Client: The target is a bacterial protein containing a 4-oxalocrotonate tautomerase domain: MPFVTLYLPKGCNNKALEKSMREITAAGADTLENTLTRMVRVTVFESEPERVYEGGRHVKELYPVVLFRIGPGRSPEAKDSFMDQIAQILHENLKCPKENVRGYVLDNEEGHHFCIGGKPKDFTKEVKK

The starting design is an antibody Fv: VH: QVQLQESGPGLVKPSETLSLTCTVSGFSIKGKLFHWVRQAPGKGLEWLGVIQSSGGSHYNTPFTSRLTISVDTSKNQFSLKLSSVTAADTAVYYCARAHSDILDHWGQGTLVTVSS VL: EIVLTQSPDFQSVTPKEKVTITCRASQSVGNFLHWYQQKPDQSPKLLIKHASELVSGIPSRFSGSGSGTDFTLTINSLEAEDAATYYCQQNWDFPFTFGQGTKLEIK

Modelled complex:
């Protein structure tokens, strides 16, 4: 199940954030193997604007941070394409330079890392009930 | 603006391999997902599988042993091969693009007849 | 796999009448149920996505409703050009599956 977490300062336009979350969901289904829109979760966490530092200095410009957590079964090329599309979506909708978007891919190839109610689940189905 | 066109032989002999190509125009297939769907004459629609342009694929279960979907990004094409065909494989074959996993762009379809 | 059962298989209708086509899923698909129209010798055309969302360019006489397992396509005031076969399709799980189709003919 693809999990996308966006870290942003407060003050972004709410409709632009909603549009971004919908477009990121679509991008996940359009780029990642064995991925349907219902499988993509996008969550936004907002900080106070004065609480963003880089190199020991306050960052006044918008620098979105993207964490992308994914289980096995997706190619490096698909993951790269998805991260590129996320950056483009945030660039267009939030009006920040694309190079300001920082992304991390947390790729777990070993399987049973995702749980629902504490029970392991596999959403990459071909033969599961 | 996006156009998909199926092409290939209209007649295939039983036990041989059915081979089709989908040519995409209006955008690059790189980093995108494409589907194959077929329809036997007078019958309903049957989903065959999907491919990502990097070569990752998912096939409908009855076809996993006979079906290969492949891609050639340099030609902006993707292909279908179905081995060991029988008369039951006679159908119109469609290629389709998904947007948000919804099949919203379809080729015109090409009829393949399996007959001796 | 998720089986979609449409009803009726065939219906002959008079222009300007209301037409209702149903689709029942063998398990819940949420709102991941879409409707296509296919005219003779043509590719399927998407009409309704996500159970009830009318696709841009599709006439407003078409509407969809339902969620979970029971879905309905409605054509208010049928036009002669609506003679076609209609399919429901789910993309909740792989493999994608289609209903068997409903053929509408004009009397």
């Amino acid at each position: 199940m693809p999990f996308v977490t966006l870290y942003l300062p407060k003050g972004c336009n709410n409709k632009a954030l909603e549009k971004s979350m919908r477009e990121i969901t679509a991008a996940g289904a359009d780029t990642l193997e064995n991925t349907l829109t219902r499988m993509v979760r996008v969550t936004v966490f907002e900080s106070e604007p004065e609480r963003v530092y880089e190199g020991g200095r306050h960052v006044k410009e918008l620098y979105p941070v993207v964490l992308f957590r994914i289980g096995p079964g997706r190619s490096p090329e698909a993951k790269d394409s998805f991260m590129d599309q996320i950056a483009q979506i945030l660039h267009e909708n939030l009006k920040c330079p694309k190079e300001n978007v920082r992304g991390y891919v947390l790729d777990n190839e070993e399987g049973h890392h995702f749980c629902i109610g504490g029970k392991p689940k596999d959403f990459t189905k071909e033969v599961k009930k | 603006q996006v156009q998909l066109q199926e092409s290939g032989p209209g007649l295939v002999k039983p036990s041989e391999t059915l081979s089709l190509t989908c040519t995409v125009s209006g955008f690059s297939i790189k980093g995108k997902l494409f589907h194959w769907v077929r329809q036997a004459p007078g019958k309903g629609l049957e989903w065959l599988g999907v491919i990502q342009s990097s070569g990752g694929s998912h096939y409908n279960t009855p076809f996993t042993s006979r079906l290969t979907i492949s891609v050639d990004t340099s030609k902006n094409q993707f292909s279908l091969k179905l081995s060991s065909v029988t008369a039951a494989d006679t159908a119109v074959y469609y290629c389709a693009r998904a947007h948000s996993d919804i099949l919203d762009h379809w080729g015109q379809g090409t009829l393949v007849t399996v007959s001796s | 796999e998720i089986v979609l059962t449409q009803s009726p298989d065939f219906q002959s209708v008079t222009p300007k009448e209301k037409v209702t086509i149903t689709c029942r899923a063998s398990q819940s698909v949420g709102n991941f149920l879409h409707w296509y129209q296919q005219k003779p010798d043509q590719s399927p055309k998407l009409l309704i996505k996500h159970a009830s969302e009318l696709v841009s360019g599709i006439p407003s006489r078409f509407s969809g409703s339902g969620s979970g397992t029971d879905f309905t396509l409605t054509i208010n005031s049928l036009e002669a050009e609506d003679a076609a076969t209609y399919y429901c399709q789910q993309n909740w799980d792989f493999p994608f599956t289609f209903g068997q189709g409903t053929k509408l003919e004009i009397k």

How does it sit?

Consultant: Every effect described here rests on how a structure prediction model rates the interface, so structures and outcomes are computed, not measured. H: and L: mark the antibody's heavy and light chains, target residues have no prefix, and numbering is sequential along each chain.

The heavy loops meet A26, D30, E33, N34, L36 and T37, and reach S75 and E77. The light chain sets aromatic side chains against N34, L36 and R38. This design is our initial baseline.

Client: In CDR-H2, H:H58 hydrogen-bonds to N34 and rests against E126. What does H:H58->E do?

Consultant: It scores level with the baseline. Glutamate trades those contacts for a salt bridge to K128, perhaps an even exchange.

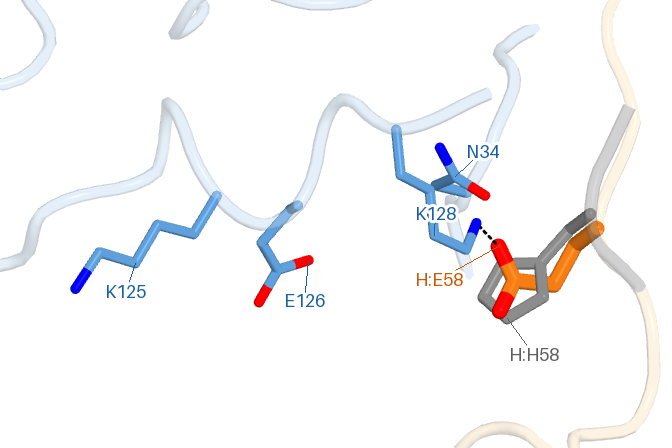
H:H58->E near N34, E126 and K128, with the old side chain gray, the new one orange and target residues blue. Dashes in these pictures mark polar contacts in a single prediction; the description keeps to bonds found in a majority of the models.

Client: L:D93, in CDR-L3, forms a salt bridge with R38. What about L:D93->T?

Consultant: Predicted affinity holds steady. Threonine only grazes L36 and R38, which suggests the salt bridge adds little.

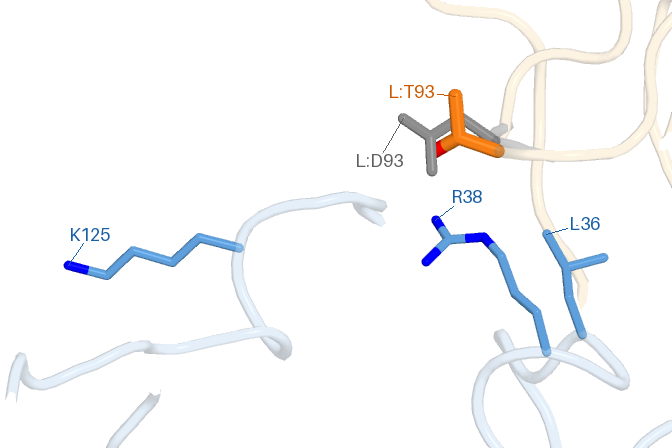
L:D93->T beside target residues L36 and R38.

Client: And replacing that partner of R38 with serine, L:D93->S?

Consultant: Again the score is about the same. Serine makes scant contact with L36 and R38, so side-chain size seems to matter little here.

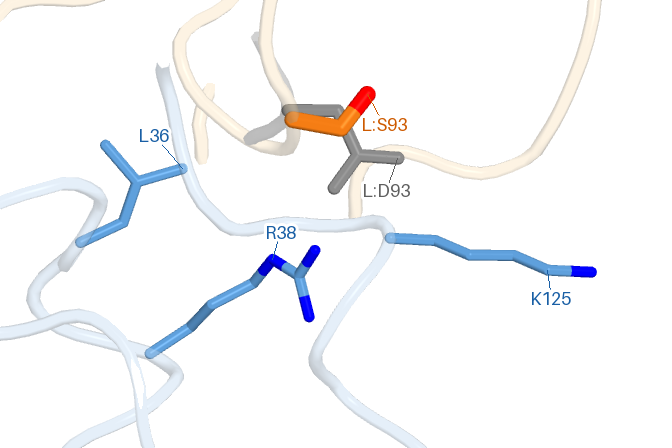
L:D93->S with L36, R38 and K125.

Client: H:S54 hydrogen-bonds to S75 and touches E77, while L:F96 lies against L36. How do H:S54->K and L:F96->Y fare together?

Consultant: The pair scores below the baseline. The variant has no reliably predicted pose, so contacts cannot explain the drop, and neither change can be blamed alone.

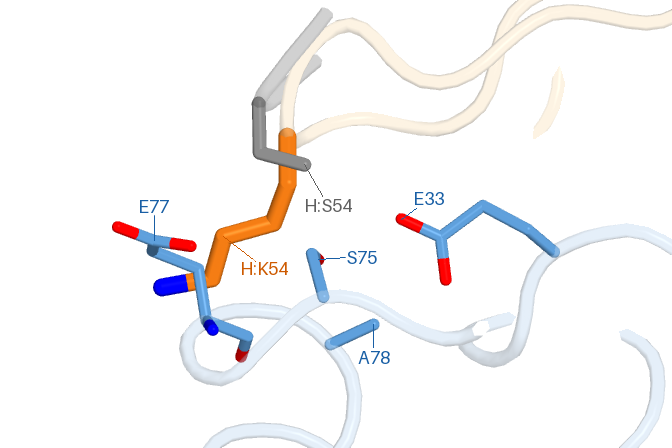
H:S54->K overlaid on the baseline pose, near E33, S75, E77 and A78.

Client: What if L:D93->N swaps the acid facing R38 for an amide?

Consultant: Predicted binding is essentially unchanged. Asparagine hydrogen-bonds to R38, but as with threonine and serine, the charge appears dispensable.

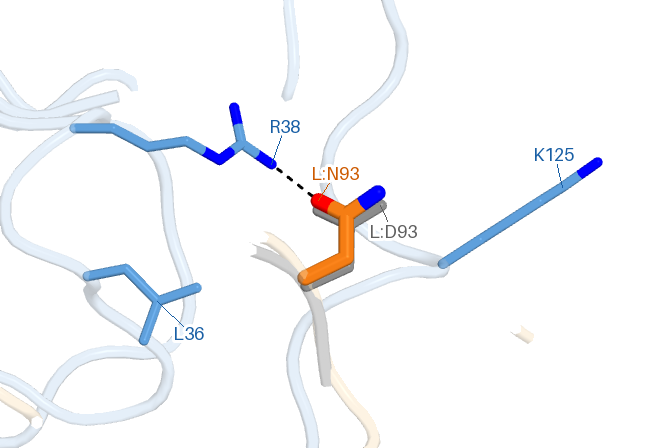
L:D93->N next to L36 and R38.

Client: In CDR-H1, H:L33 leans on D30. What follows from H:L33->Y?

Consultant: Predicted affinity falls. Tyrosine hydrogen-bonds to the backbone of target L32, and H:H58 gains packing against N34, but the contact with D30 goes. The large ring may fit this spot poorly.

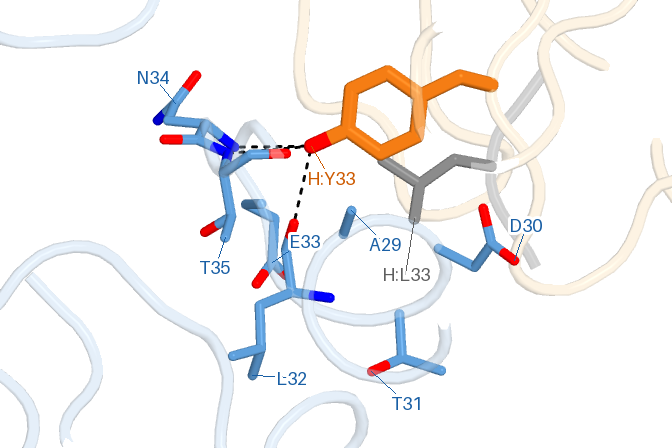
H:L33->Y along the target stretch from A29 to T35.

Client: L:W92 lies against R38 and also holds it through a backbone hydrogen bond. How does L:W92->Q do?

Consultant: It is expected to reduce affinity. The model cannot place this variant with confidence, so the reason is tentative: a broad aromatic face suits arginine's flat, charged end, and glutamine has none.

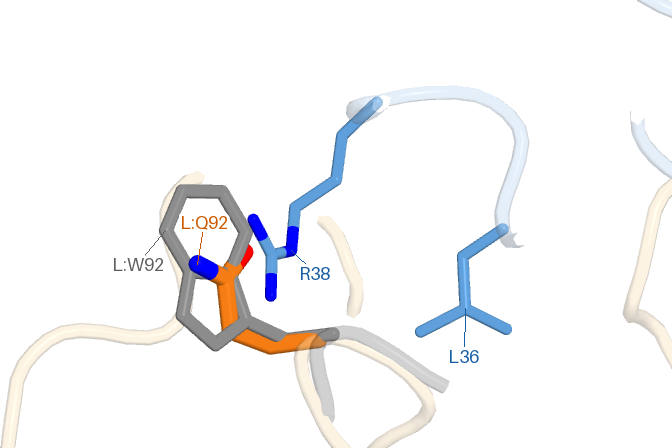
L:W92->Q with L36 and R38.

Client: Suppose both of those CDR-L3 contacts with R38 change, through L:W92->N and L:D93->M?

Consultant: That trial scores below the baseline. Asparagine keeps the backbone bond and the packing, even adding a hydrogen bond to R38, while methionine just brushes L36 and R38. Since L:D93 tolerates other replacements, losing tryptophan is the likelier cause, though this trial doesn't isolate it.

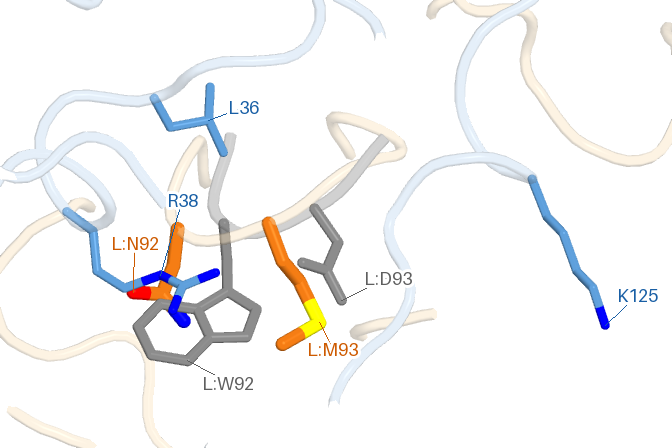
L:W92->N and L:D93->M around L36 and R38.

Client: H:Q52, in CDR-H2, touches E33. What happens with H:Q52->W?

Consultant: Predicted affinity rises sharply, and this becomes the baseline. Tryptophan spreads across T31, L32, E33 and N34 and hydrogen-bonds to the backbone of A29 and L32. Its wide ring, carrying an NH donor, probably suits the place where the target's helix gives way to a loop and leaves backbone carbonyls available.

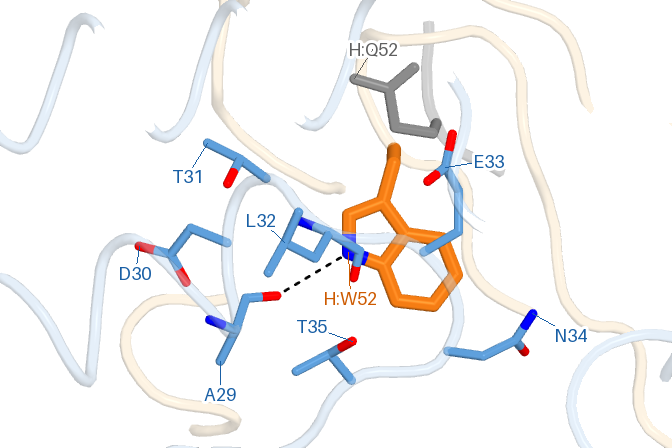
H:Q52->W beside target residues A29 through T35.

Client: On that baseline, H:S57 has no consistent contact with the target. What about H:S57->P?

Consultant: It scores about the same, so serine stays. Proline makes no lasting contact either, and the loop apparently tolerates it.

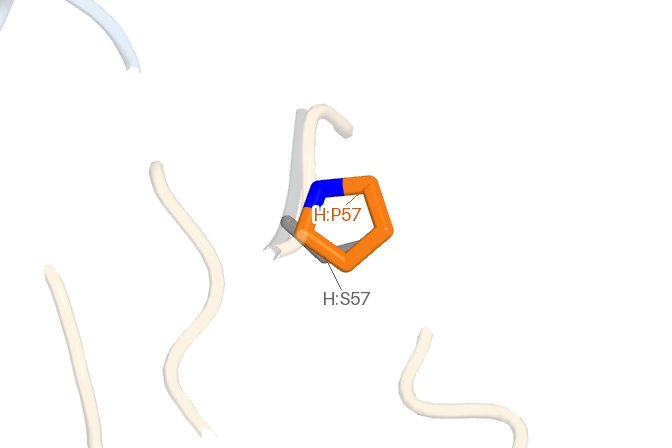
H:S57->P, with no target residue close enough to draw.

Client: H:W52 now covers T31 to N34 and bonds to the target's backbone. How does H:W52->F compare?

Consultant: It is predicted to diminish binding. Phenylalanine reaches only E33 and N34 and loses the hydrogen bonds. An aromatic ring alone seems insufficient; tryptophan's size, its NH, or both probably matter.

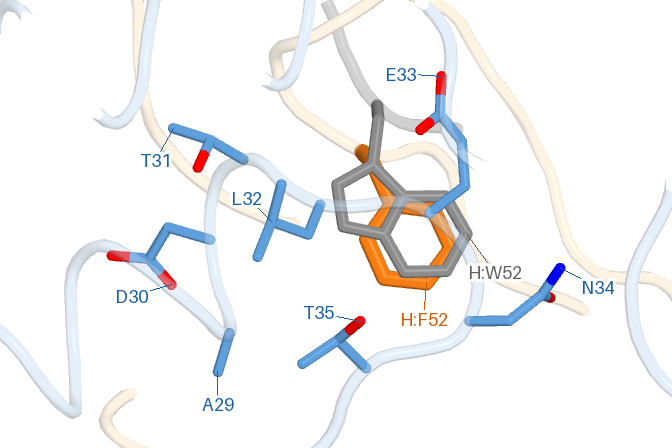
H:W52->F near A29, L32, E33 and N34.

Client: In CDR-H1, the backbone of H:G31 hydrogen-bonds to Q85. What does H:G31->E bring?

Consultant: There is no real shift in predicted affinity, and glycine stays. Glutamate finds no stable partner, suggesting that the bond to Q85 is expendable.

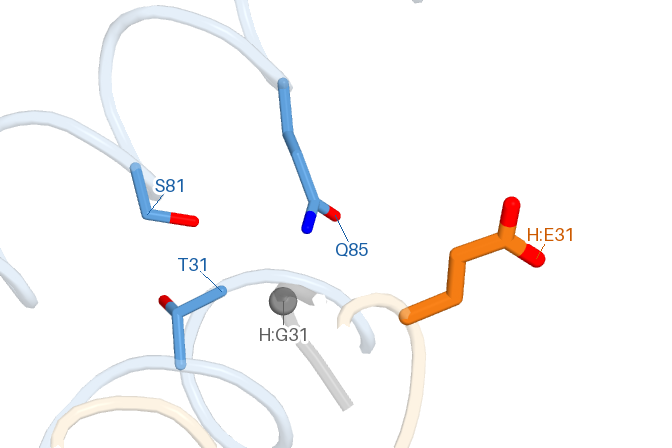
H:G31->E with T31, S81 and Q85.

Client: In this baseline, H:S54 hydrogen-bonds to E33 and sits against A78. And H:S54->R?

Consultant: Predicted affinity falls. Arginine only skims E77 and S81, and H:H99 loses its hydrogen bond to D30. A long side chain may disturb the fit despite the acids nearby, which would also agree with the paired trial containing lysine here.

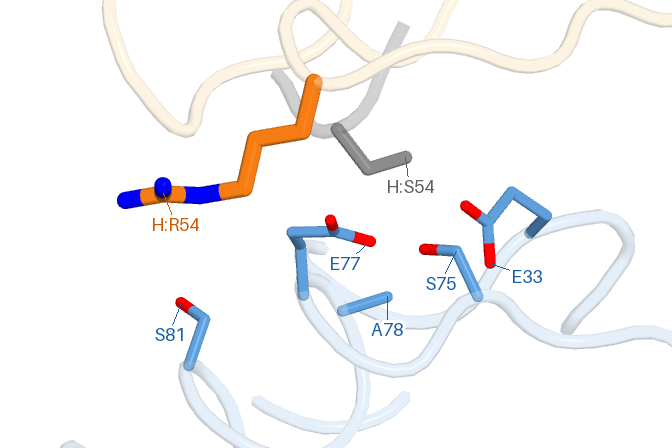
H:S54->R among E33, E77, A78 and S81.

Client: H:H58 still hydrogen-bonds to N34. What comes of H:H58->Y?

Consultant: The variant scores on a par with the baseline and isn't kept. Tyrosine rests against K128 instead. As with glutamate, one peripheral contact seems able to replace another.

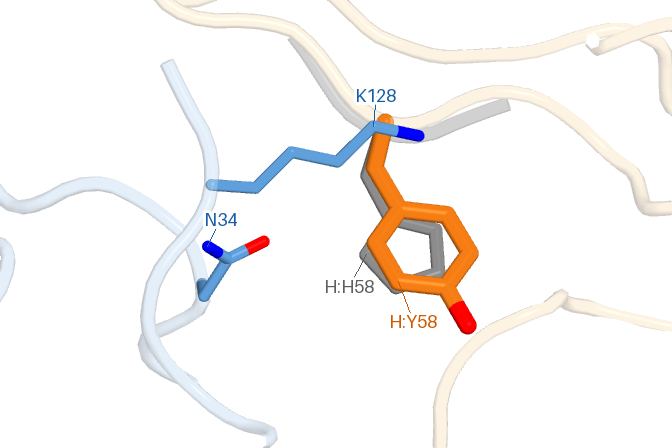
H:H58->Y with N34 and K128.

Client: What about H:L33->P, at the leucine lying against D30?

Consultant: This is expected to enhance affinity, and it joins H:W52 in the baseline. Proline keeps the contact with D30, while H:K32 gains a salt bridge to D30 and H:S100 gains packing against A26. Unlike bulky tyrosine, compact proline may hold the loop in a shape that helps nearby residues engage.

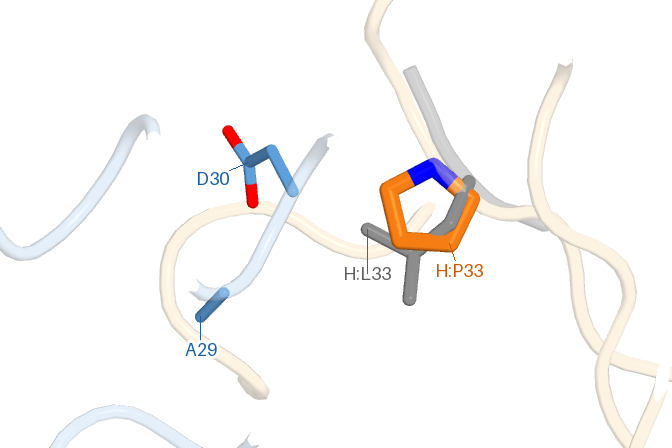
H:L33->P beside A29 and D30.

Client: In CDR-H3, H:S100 touches A26 and bonds to D30 through its backbone. H:D101 lies against L36 and T37, hydrogen-bonding to T37's side chain and backbone. What do H:S100->A and H:D101->N do together?

Consultant: They are predicted to boost binding, and both carry forward. Alanine keeps serine's contacts. Asparagine bonds to the backbone of T35 and T37 and stays against L36, and the backbone of H:G31 picks up its bond to Q85. An amide can donate hydrogen bonds where aspartate cannot, and alanine may suit nonpolar A26, but the credit can't be divided.

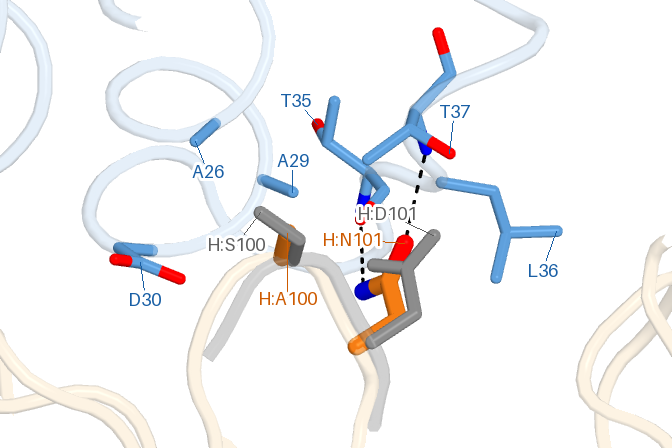
H:S100->A and H:D101->N near A26, D30, T35, L36 and T37.

Client: H:P33 rests on D30, and H:W52 spans T31 to N34 while bonding to the backbone of A29 and L32. How does H:P33->R with H:W52->P fare?

Consultant: It scores far below the baseline. Arginine contacts A29 and D30 and bonds to the backbone of A29, L32 and T35, but H:P52 hardly reaches the target. Although some contacts appear elsewhere, the links from H:K32 to D30, H:S54 to E33 and H:N101 to T35 vanish. Losing tryptophan plausibly explains much of this, though arginine may contribute.

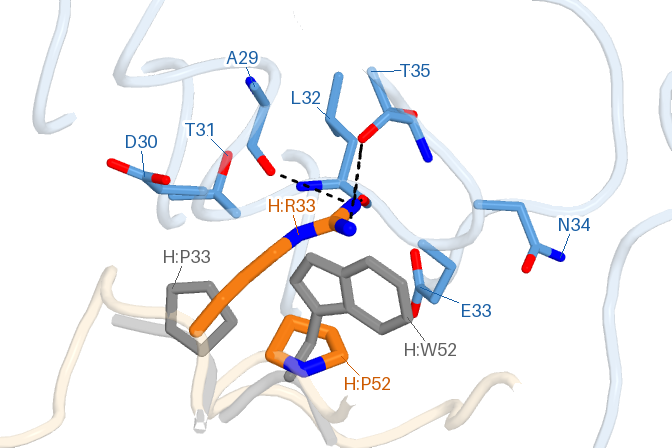
H:P33->R and H:W52->P along A29 through T35.

Client: Which design comes out best overall?

Consultant: The one carrying H:L33->P, H:Q52->W, H:S100->A and H:D101->N. It scores far above the start, with a confidently predicted interface: VH: QVQLQESGPGLVKPSETLSLTCTVSGFSIKGKPFHWVRQAPGKGLEWLGVIWSSGGSHYNTPFTSRLTISVDTSKNQFSLKLSSVTAADTAVYYCARAHANILDHWGQGTLVTVSS VL: EIVLTQSPDFQSVTPKEKVTITCRASQSVGNFLHWYQQKPDQSPKLLIKHASELVSGIPSRFSGSGSGTDFTLTINSLEAEDAATYYCQQNWDFPFTFGQGTKLEIK

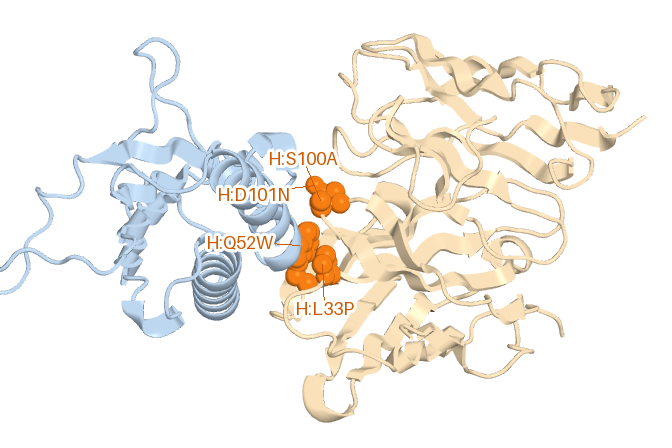
The whole final complex, with the target pale blue, the binder pale orange and side chains that differ from the start as orange spheres.

Client: So what does this target want from a binder?

Consultant: The predictions favor close coverage of A26 to R38, including its backbone. The clearest preference is for H:W52, a broad ring with a hydrogen-bond donor. Around it they favor compact H:P33 against D30, small, polar H:S54 by E33, and H:A100 with H:N101 as a pair. On the light chain they favor aromatic L:W92 against R38, with phenylalanines also contacting L36 and R38.

H:G31, H:S57, H:H58 and L:D93 accept the replacements tried without gain. The predictions argue against a smaller side chain in place of either interface tryptophan, tyrosine in place of H:P33, or a long basic residue in place of H:S54. An extra hydrogen bond or salt bridge does not by itself raise predicted affinity; the side chain's shape seems to need to fit as well.